# Shaping a minibinder against a Vibrio Zf-HC2 domain

The surface this binder covers is mostly helical. It joins a largely polar stretch near the target's N-terminus to a longer stretch where aromatic and aliphatic side chains lie among glutamines and basic residues. The target is a Zf-HC2 domain-containing protein from Vibrio, and the sequence may be just one domain of it. The binder, an 88-residue minibinder, meets it with helix 2, helix 3 and the loop between them. All structures and effects here are computed, and none comes from a binding measurement.

Target sequence: MMNCKQATRLLSEKQDRPLTTKEKITLHMHTAMCKACRRFGQQMVQIRMMSKSYLAPTEDRKQNKK

Starting binder: PSLRELLERFLRKLEELARLIEEVAKKVKDPRDAFIVREYAEYVKNAREHFESMAKNGELASEHVYKQQMSDGNDMERVLELILEKAN

Predicted starting complex, target first:
């Protein structure tokens, strides 16, 4: 069945390409049973959102520093 | 570079981030920044454990994974530097 190496690869590739239906189903089955891969996938998404938001040039950030 | 070499570079990046996180955590004042620092610390710890555990089983990730992880690590470093500047 899918192992942690394969799940980690799909979690990463999901960010750059759509997964096929079979890949989505297989990945979801793995993450339902493997806390490590589930946590890693969730944290990777969260970390990217936080970093991207913080680094984005917005008028709100510049005005808040005045 | 080999997959093993890419892993070692990523683990060194995580170590560098951990040290920067500790420095920033001592000085952070803004609660929203403090939350980010805590989440970064948890991610760094869990990512190190995840990739080290896979490597013990001979399961090295792919070049794509390491490239993305290094890019994310560089962004985290920039955020941490900005938070530190604000706290100084």
């Amino acid at each position: 069945m899918m192992n942690c190496k394969q799940a980690t690869r799909l979690l990463s590739e999901k960010q750059d390409r759509p997964l096929t239906t079979k890949e989505k189903i297989t990945l979801h089955m793995h993450t339902a049973m493997c806390k490590a891969c589930r946590r890693f996938g969730q944290q990777m998404v969260q970390i990217r959102m936080m970093s991207k938001s913080y680094l984005a040039p917005t008028e709100d950030r510049k005005q808040n520093k005045k | 570079p080999s997959l093993r070499e890419l892993l070692e570079r990523f683990l060194r990046k995580l170590e560098e981030l951990a040290r920067l996180i500790e420095e920033v955590a001592k000085k952070v004042k803004d609660p929203r920044d403090a939350f980010i620092v805590r989440e970064y610390a948890e991610y760094v710890k869990n990512a190190r454990e995840h990739f080290e555990s896979m490597a013990k089983n001979g399961e090295l990730a792919s070049e794509h994974v390491y490239k993305q992880q290094m890019s994310d690590g560089n962004d985290m470093e920039r955020v941490l530097e900005l938070i530190l500047e604000k706290a100084n």

Every change is in the binder, and each design is built from, and compared with, the best design so far.

## Helix 2 and the connecting loop

The first design changes Asn46 to Asp and Gln69 to Tyr, and it scores below the starting binder, which stays in place. Asp46 keeps the asparagine's hydrogen bond and packing with target Gln43. Tyr69 lies against target Phe40, as the glutamine does, and also reaches Met44. Farther off, binder Asp33 stops packing on target Tyr54. The local contacts offer no clear reason for the drop.

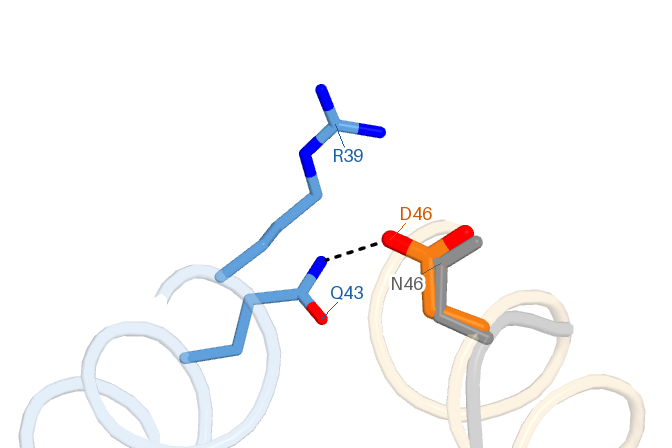
Asn46 to Asp beside target Arg39 and Gln43, with the old side chain in gray, the new one in orange and target residues in blue. Each close-up shows one of several predicted models, with close polar atoms joined by dashes; the description keeps to bonds found in a majority of the models.

Changing Glu42 to Leu and Glu59 to Ala is predicted to be tolerated, with no gain, and neither change is kept. Position 42 only grazes target Gln43 either way, and Ala59 still rests against target Lys5. Neither carboxylate appears to contribute much.

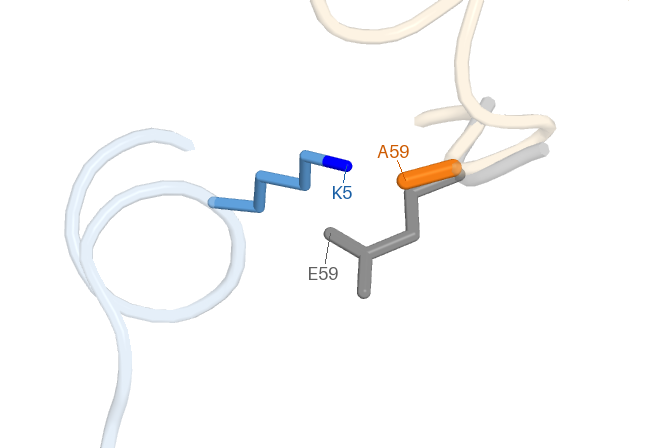
Glu59 to Ala near target Lys5, with the old binder overlaid on the new pose.

With Glu39 to Lys, Asn46 to Asp and His64 to Phe, the modelled interaction gets stronger, and this becomes the best design so far. Lys39 trades a hydrogen bond to target Gln46 for packing against it, and stays on Met50. Asp46 holds on to target Gln43 and now forms a salt bridge with Arg39, which a neutral asparagine cannot do. Phe64 gives up hydrogen bonds to target Ser12 and Asp16 and lies against Ser12 and Glu13. The salt bridge is a tempting explanation, but Asp46 also appears in the first design, and the three changes cannot be separated.

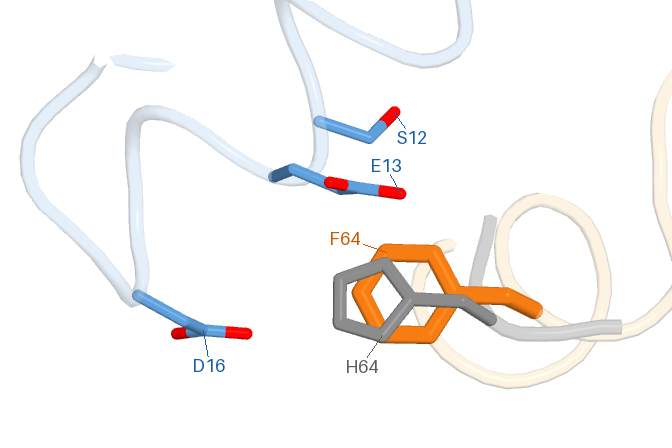
His64 to Phe among target Ser12, Glu13 and Asp16.

Next come Glu59 to Met, Ser62 to Pro and Glu85 to Ala, which together are predicted to improve binding and are all carried forward. In this model's parent, Glu59 packs on target Asn3, whereas the flexible, nonpolar methionine stretches across Asn3, Cys4 and Lys5. Pro62 rests on target Arg9, where the serine has no steady partner, and its ring may stiffen the loop. Position 85 stays clear of the target. A closer-fitting loop is the likeliest reading.

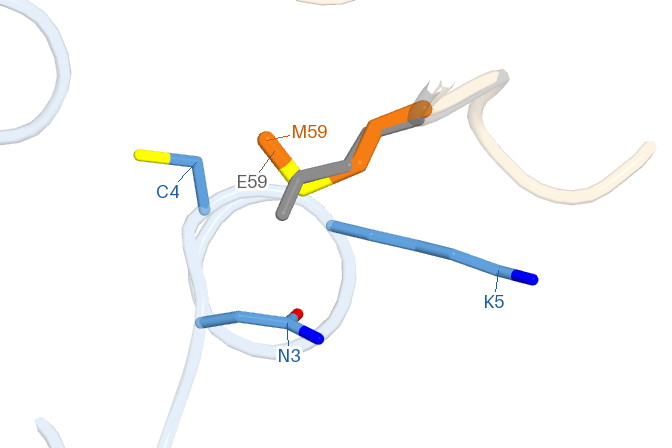
Glu59 to Met alongside target Asn3, Cys4 and Lys5.

## Around target Phe40 and Ile47

A design with Glu42 to Lys and Met76 to Trp is predicted to bind worse and is set aside. Lys42 loses the glutamate's faint contact with target Gln43, while Trp76 sits on target Ile47 just as the methionine does. The binder also settles into a different pose, so these local contacts say little about which change is responsible.

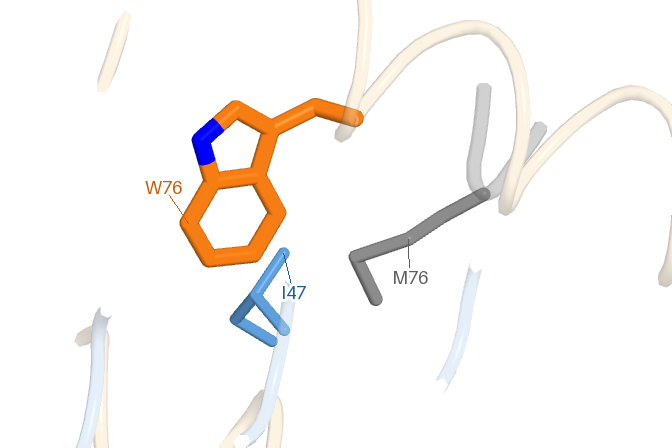
Met76 to Trp at target Ile47, with the old binder superimposed on the new pose.

Phe51 to Gly with Leu60 to Gln scores far below the best design so far and is dropped. The complex can no longer be modelled with confidence. Beforehand, the Phe51 ring lies against target Thr8 and Phe40, linking both stretches of the surface, while Leu60 only brushes target Lys5. Glycine removes that ring and tends to destabilize helices, making it the stronger suspect, though Leu60 may support the binder's own fold.

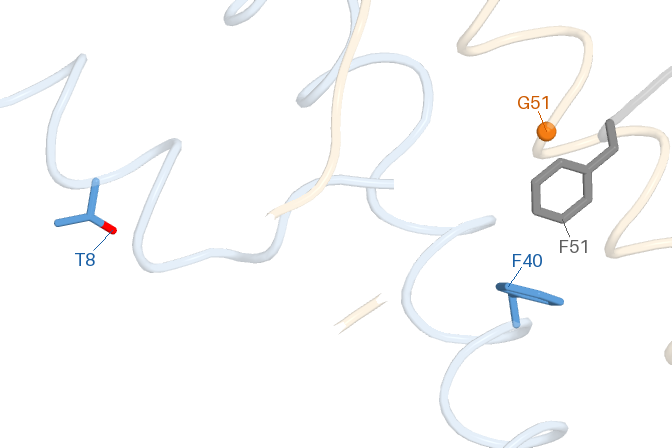
The Phe51 to Gly change, with target Thr8 and Phe40.

Predicted binding is essentially unchanged by Tyr40 to Lys and Glu42 to Asp, so the earlier residues stay. Lys40 does both of the tyrosine's jobs, packing on target Ile47 and hydrogen bonding to Ser51, probably because it too has a nonpolar body and a polar tip. Asp42 remains marginal beside target Gln43. Binder Lys39 slips off target Gln46, and binder Tyr43 off target Phe40, with little apparent net cost.

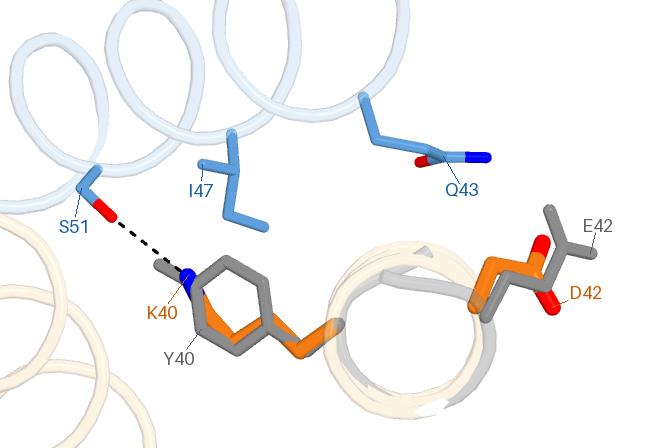
Tyr40 to Lys and Glu42 to Asp, with target Gln43, Ile47 and Ser51.

The pairing of His50 to Phe and Leu82 to Ile is predicted to be very damaging and is not kept. Phe50 fits against target Thr8, Ala36, Cys37 and Phe40, but cannot make the histidine's hydrogen bond to Thr8. Binder Phe51 also loses its packing on target Thr8, and binder Gln68 its packing on target Ser12. Ile82 still meets target Tyr54, as the leucine does. The site at 50 may need a polar ring, although isoleucine's branching could also disturb helix 3.

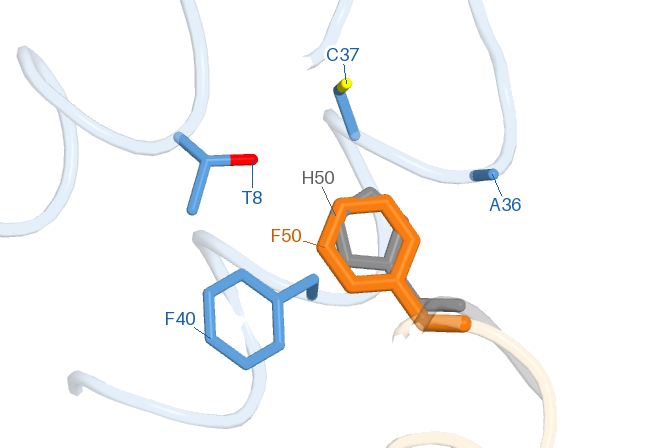
His50 to Phe among target Thr8, Ala36, Cys37 and Phe40.

## The Arg9 to Asp16 patch and the Tyr54 end

Arg32 to Gln plus Pro62 to Ala scores about level with the best design so far, which remains in place. Neither residue at 32 engages the target steadily, and Ala62 keeps only a glancing contact with target Arg9. Proline's packing there therefore seems dispensable.

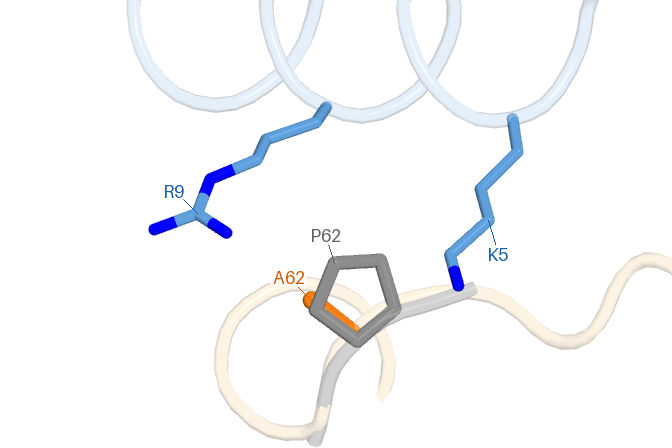
Pro62 to Ala near target Lys5 and Arg9.

Changing Glu8 to Asp and Phe64 to His is predicted to be advantageous, and both changes go forward. Position 8, in helix 1, has no steady contact with the target. The restored His64 sits differently from the original, packing on target Arg9 and Glu13 and hydrogen bonding to Glu13, where the phenylalanine only packs on Ser12 and Glu13. A polar ring plausibly suits this charged patch, but an indirect effect of Asp8 is possible.

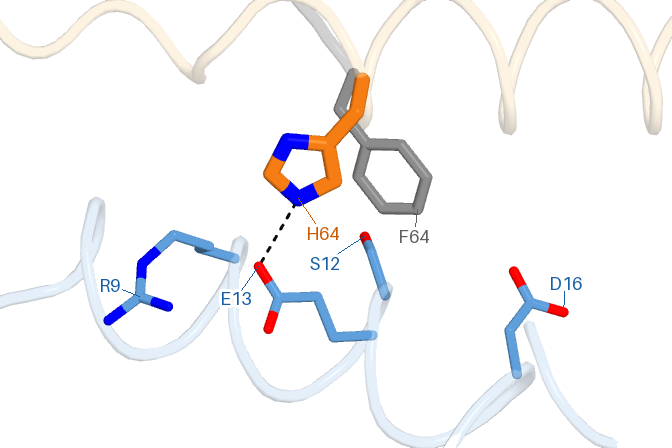
Phe64 to His among target Arg9, Ser12, Glu13 and Asp16.

When Leu7 goes to His and His64 to Phe, the modelled interaction holds steady, and neither change is adopted. Position 7 is away from the target. Phe64 returns to target Ser12 and Glu13 without the hydrogen bond. That bond thus looks nonessential, and the previous gain cannot safely be credited to histidine alone.

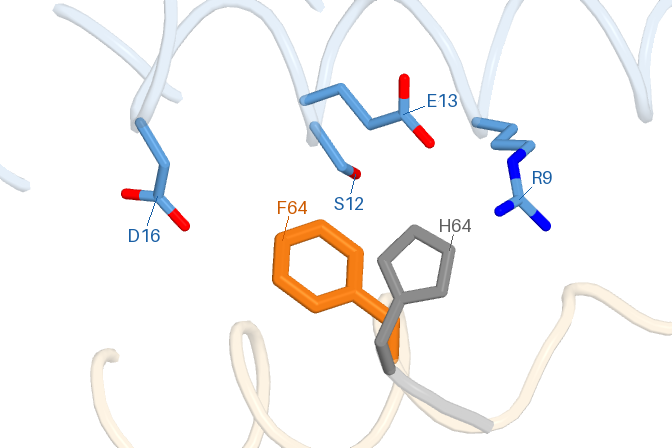
His64 to Phe, with target Arg9, Ser12, Glu13 and Asp16.

Lys39 to Glu together with Val65 to Asp is predicted to impair binding severely, and the design is discarded. It yields no reliable pose. Lys39 had been lying on target Gln46 and Met50, and Val65 on Ser12. Since the starting binder docks with Glu39, suspicion falls on Asp65, which puts a negative charge at a packing site close to the target's acidic Glu13 and Asp16.

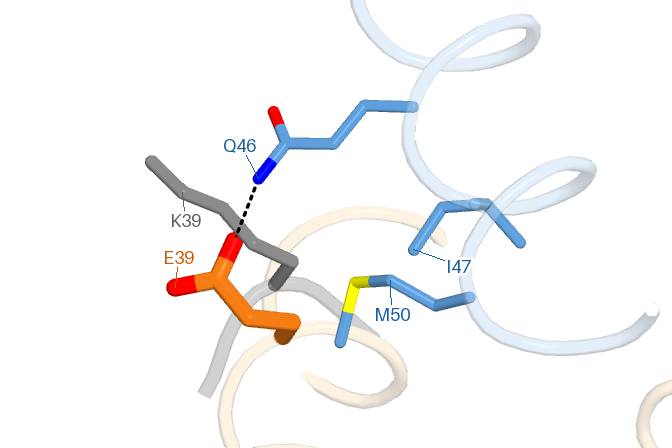
The Lys39 to Glu change, with target Gln46, Ile47 and Met50.

The design with Phe51 to Leu and Leu82 to Met is predicted to bind much worse, so it goes no further. Its placement on the target is uncertain. Both swaps preserve hydrophobic character, but leucine lacks the flat ring that meets target Thr8 and Phe40, and methionine changes the shape presented to Tyr54. Together with the glycine design, this points toward Phe51 being important, although neither design changes it alone.

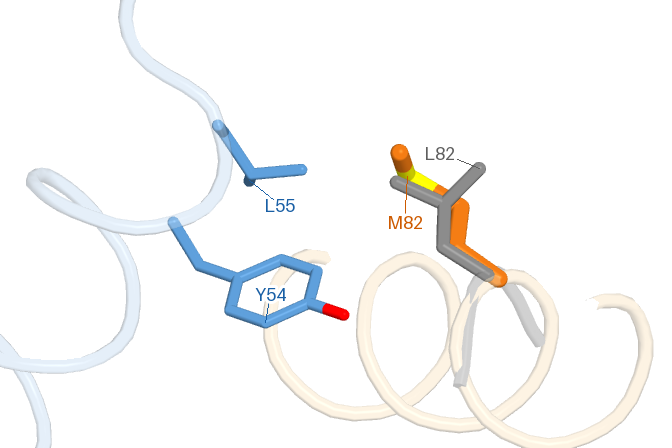
Leu82 to Met near target Tyr54 and Leu55, with the variant overlaid on the earlier design's pose.

## Along the target helix from Arg39 to Leu55

Asp72 to Glu combined with Met76 to Trp scores above the best design so far and takes its place. Glu72 keeps the salt bridge to target Arg48 with a longer side chain, and Trp76 offers a broader nonpolar face to target Ile47. Binder Gln69 comes off target Phe40. The changed residues keep the same partners, so better fit is only an inference. Trp76 also occurs in the lower-scoring design with Lys42, so its value may depend on the accompanying change.

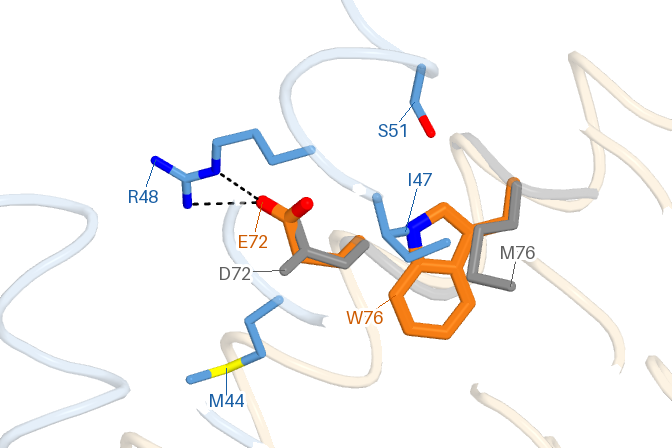
Met76 to Trp and Asp72 to Glu, with target Met44, Ile47, Arg48 and Ser51.

With Lys39 to Arg, Asp75 to Ser and Leu82 to Trp, the modelled interaction gets much weaker, and none is kept. Arg39 stays on target Met50 and hydrogen bonds to Gln46, while Trp82 still meets Tyr54. Ser75, however, loses the aspartate's salt bridge to target Lys52 and nearly all its contact with Leu55. Binder Arg78 leaves target Leu55 too. A new hydrogen bond from binder Lys86 to target Tyr54 does not compensate. The lost charge pair and the extra bulk at 82 are both plausible causes.

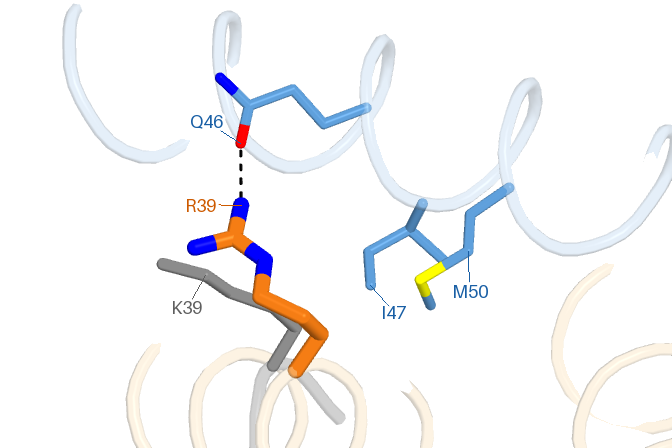
Lys39 to Arg beside target Gln46, Ile47 and Met50.

Changing Tyr43 to Glu and Pro62 to Val is predicted to be highly damaging, and the design is rejected. No dependable pose emerges. Tyr43 normally spans target Phe40, Gln43, Met44 and Ile47, a largely nonpolar patch that should suit a carboxylate poorly. Position 62, by target Arg9, accepts serine and alanine, so losing the tyrosine is the more likely cause.

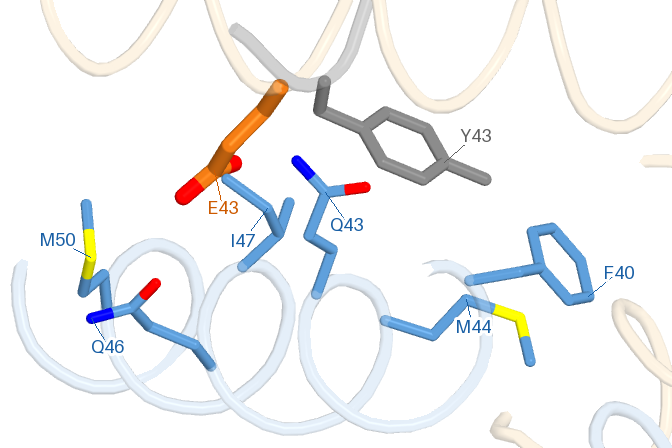
Tyr43 to Glu near target Phe40, Gln43, Met44 and Ile47, with the variant placed on the earlier design's pose.

Asp46 to Pro with Pro62 to Arg scores well below the best design so far and is also left behind. The model cannot place this binder confidently. Asp46 had packed on target Arg39 and Gln43 and hydrogen bonded to the latter. Proline cannot supply that bond and may kink helix 2, while Arg62 would bring positive charge next to target Arg9. Either could be enough.

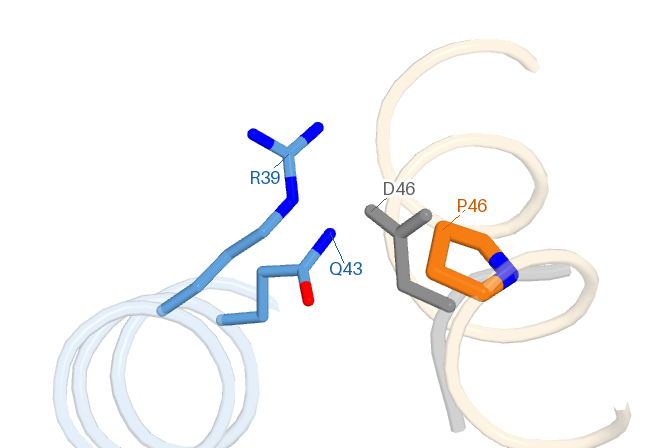
Asp46 to Pro by target Arg39 and Gln43, with the variant superimposed on the earlier design's pose.

A design carrying Tyr40 to Trp and Arg78 to Trp is predicted to bind far worse and is not adopted. Trp40 packs on target Ile47 and Ser51 but lacks the hydrogen bond to Ser51 that both tyrosine and lysine make. Trp78 hardly reaches target Leu55, which the arginine lies against, and binder Val79 loses target Ser51. The bulky rings may keep this end of the interface from seating closely.

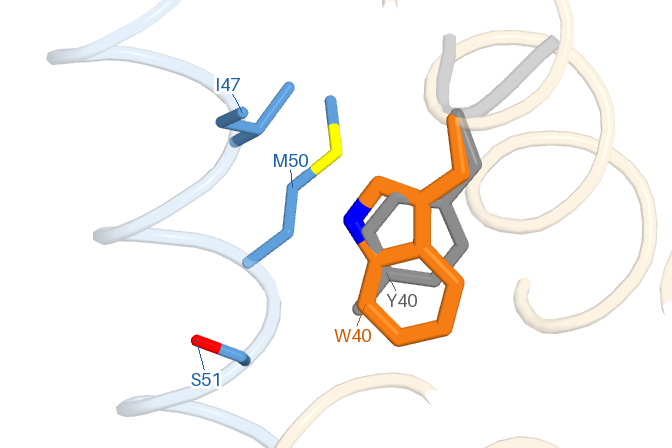
Tyr40 to Trp beside target Ile47, Met50 and Ser51.

## What this surface asks of a binder

The best design overall is the one that introduces Glu72 with Trp76. It also carries Asp8, Lys39, Asp46, Met59, Pro62 and Ala85, with His64 restored. It scores far above the starting binder, and its interface is predicted with confidence.

Final binder: PSLRELLDRFLRKLEELARLIEEVAKKVKDPRDAFIVRKYAEYVKDAREHFESMAKNGMLAPEHVYKQQMSEGNDWERVLELILAKAN

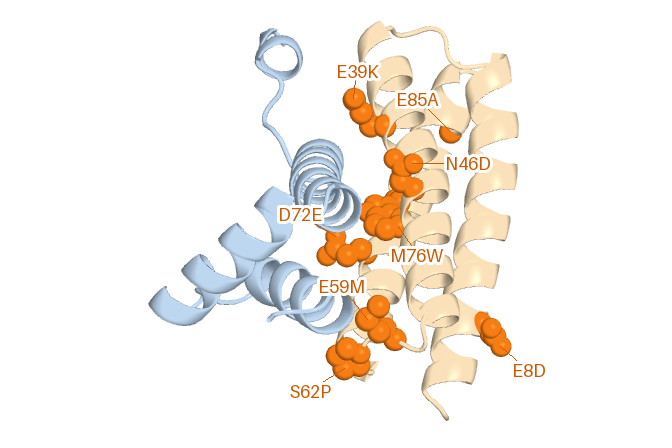
The whole final complex, with the target in pale blue, the binder in pale orange and side chains that differ from the start as orange spheres.

Because the changes come in groups, preferences at single positions remain inferences. The predictions favor an aromatic centre, with binder Tyr43 over target Phe40, Met44 and Ile47, and binder Phe51 and His50 against target Thr8 and Phe40, the histidine adding a hydrogen bond to Thr8. Around it they favor nonpolar packing: Met59 along the target's N-terminus, Val65 on target Ser12, Trp76 (alongside Glu72) on target Ile47, and Leu82 on target Tyr54. Binder positions 72 and 75 suit acidic side chains facing target Arg48 and Lys52. Binder position 40 suits a long side chain with a polar tip for target Ser51, and position 46 a short polar one for target Gln43.

There is more latitude at binder positions 32 and 42, at 62 for small residues, and at 64, which takes either His or Phe. The predictions argue against acidic residues at binder positions 43 and 65, shrinking Phe51, removing the polarity of His50, putting proline into the middle of helix 2, and crowding the target's Ser51 to Leu55 stretch with tryptophans at binder positions 40, 78 or 82.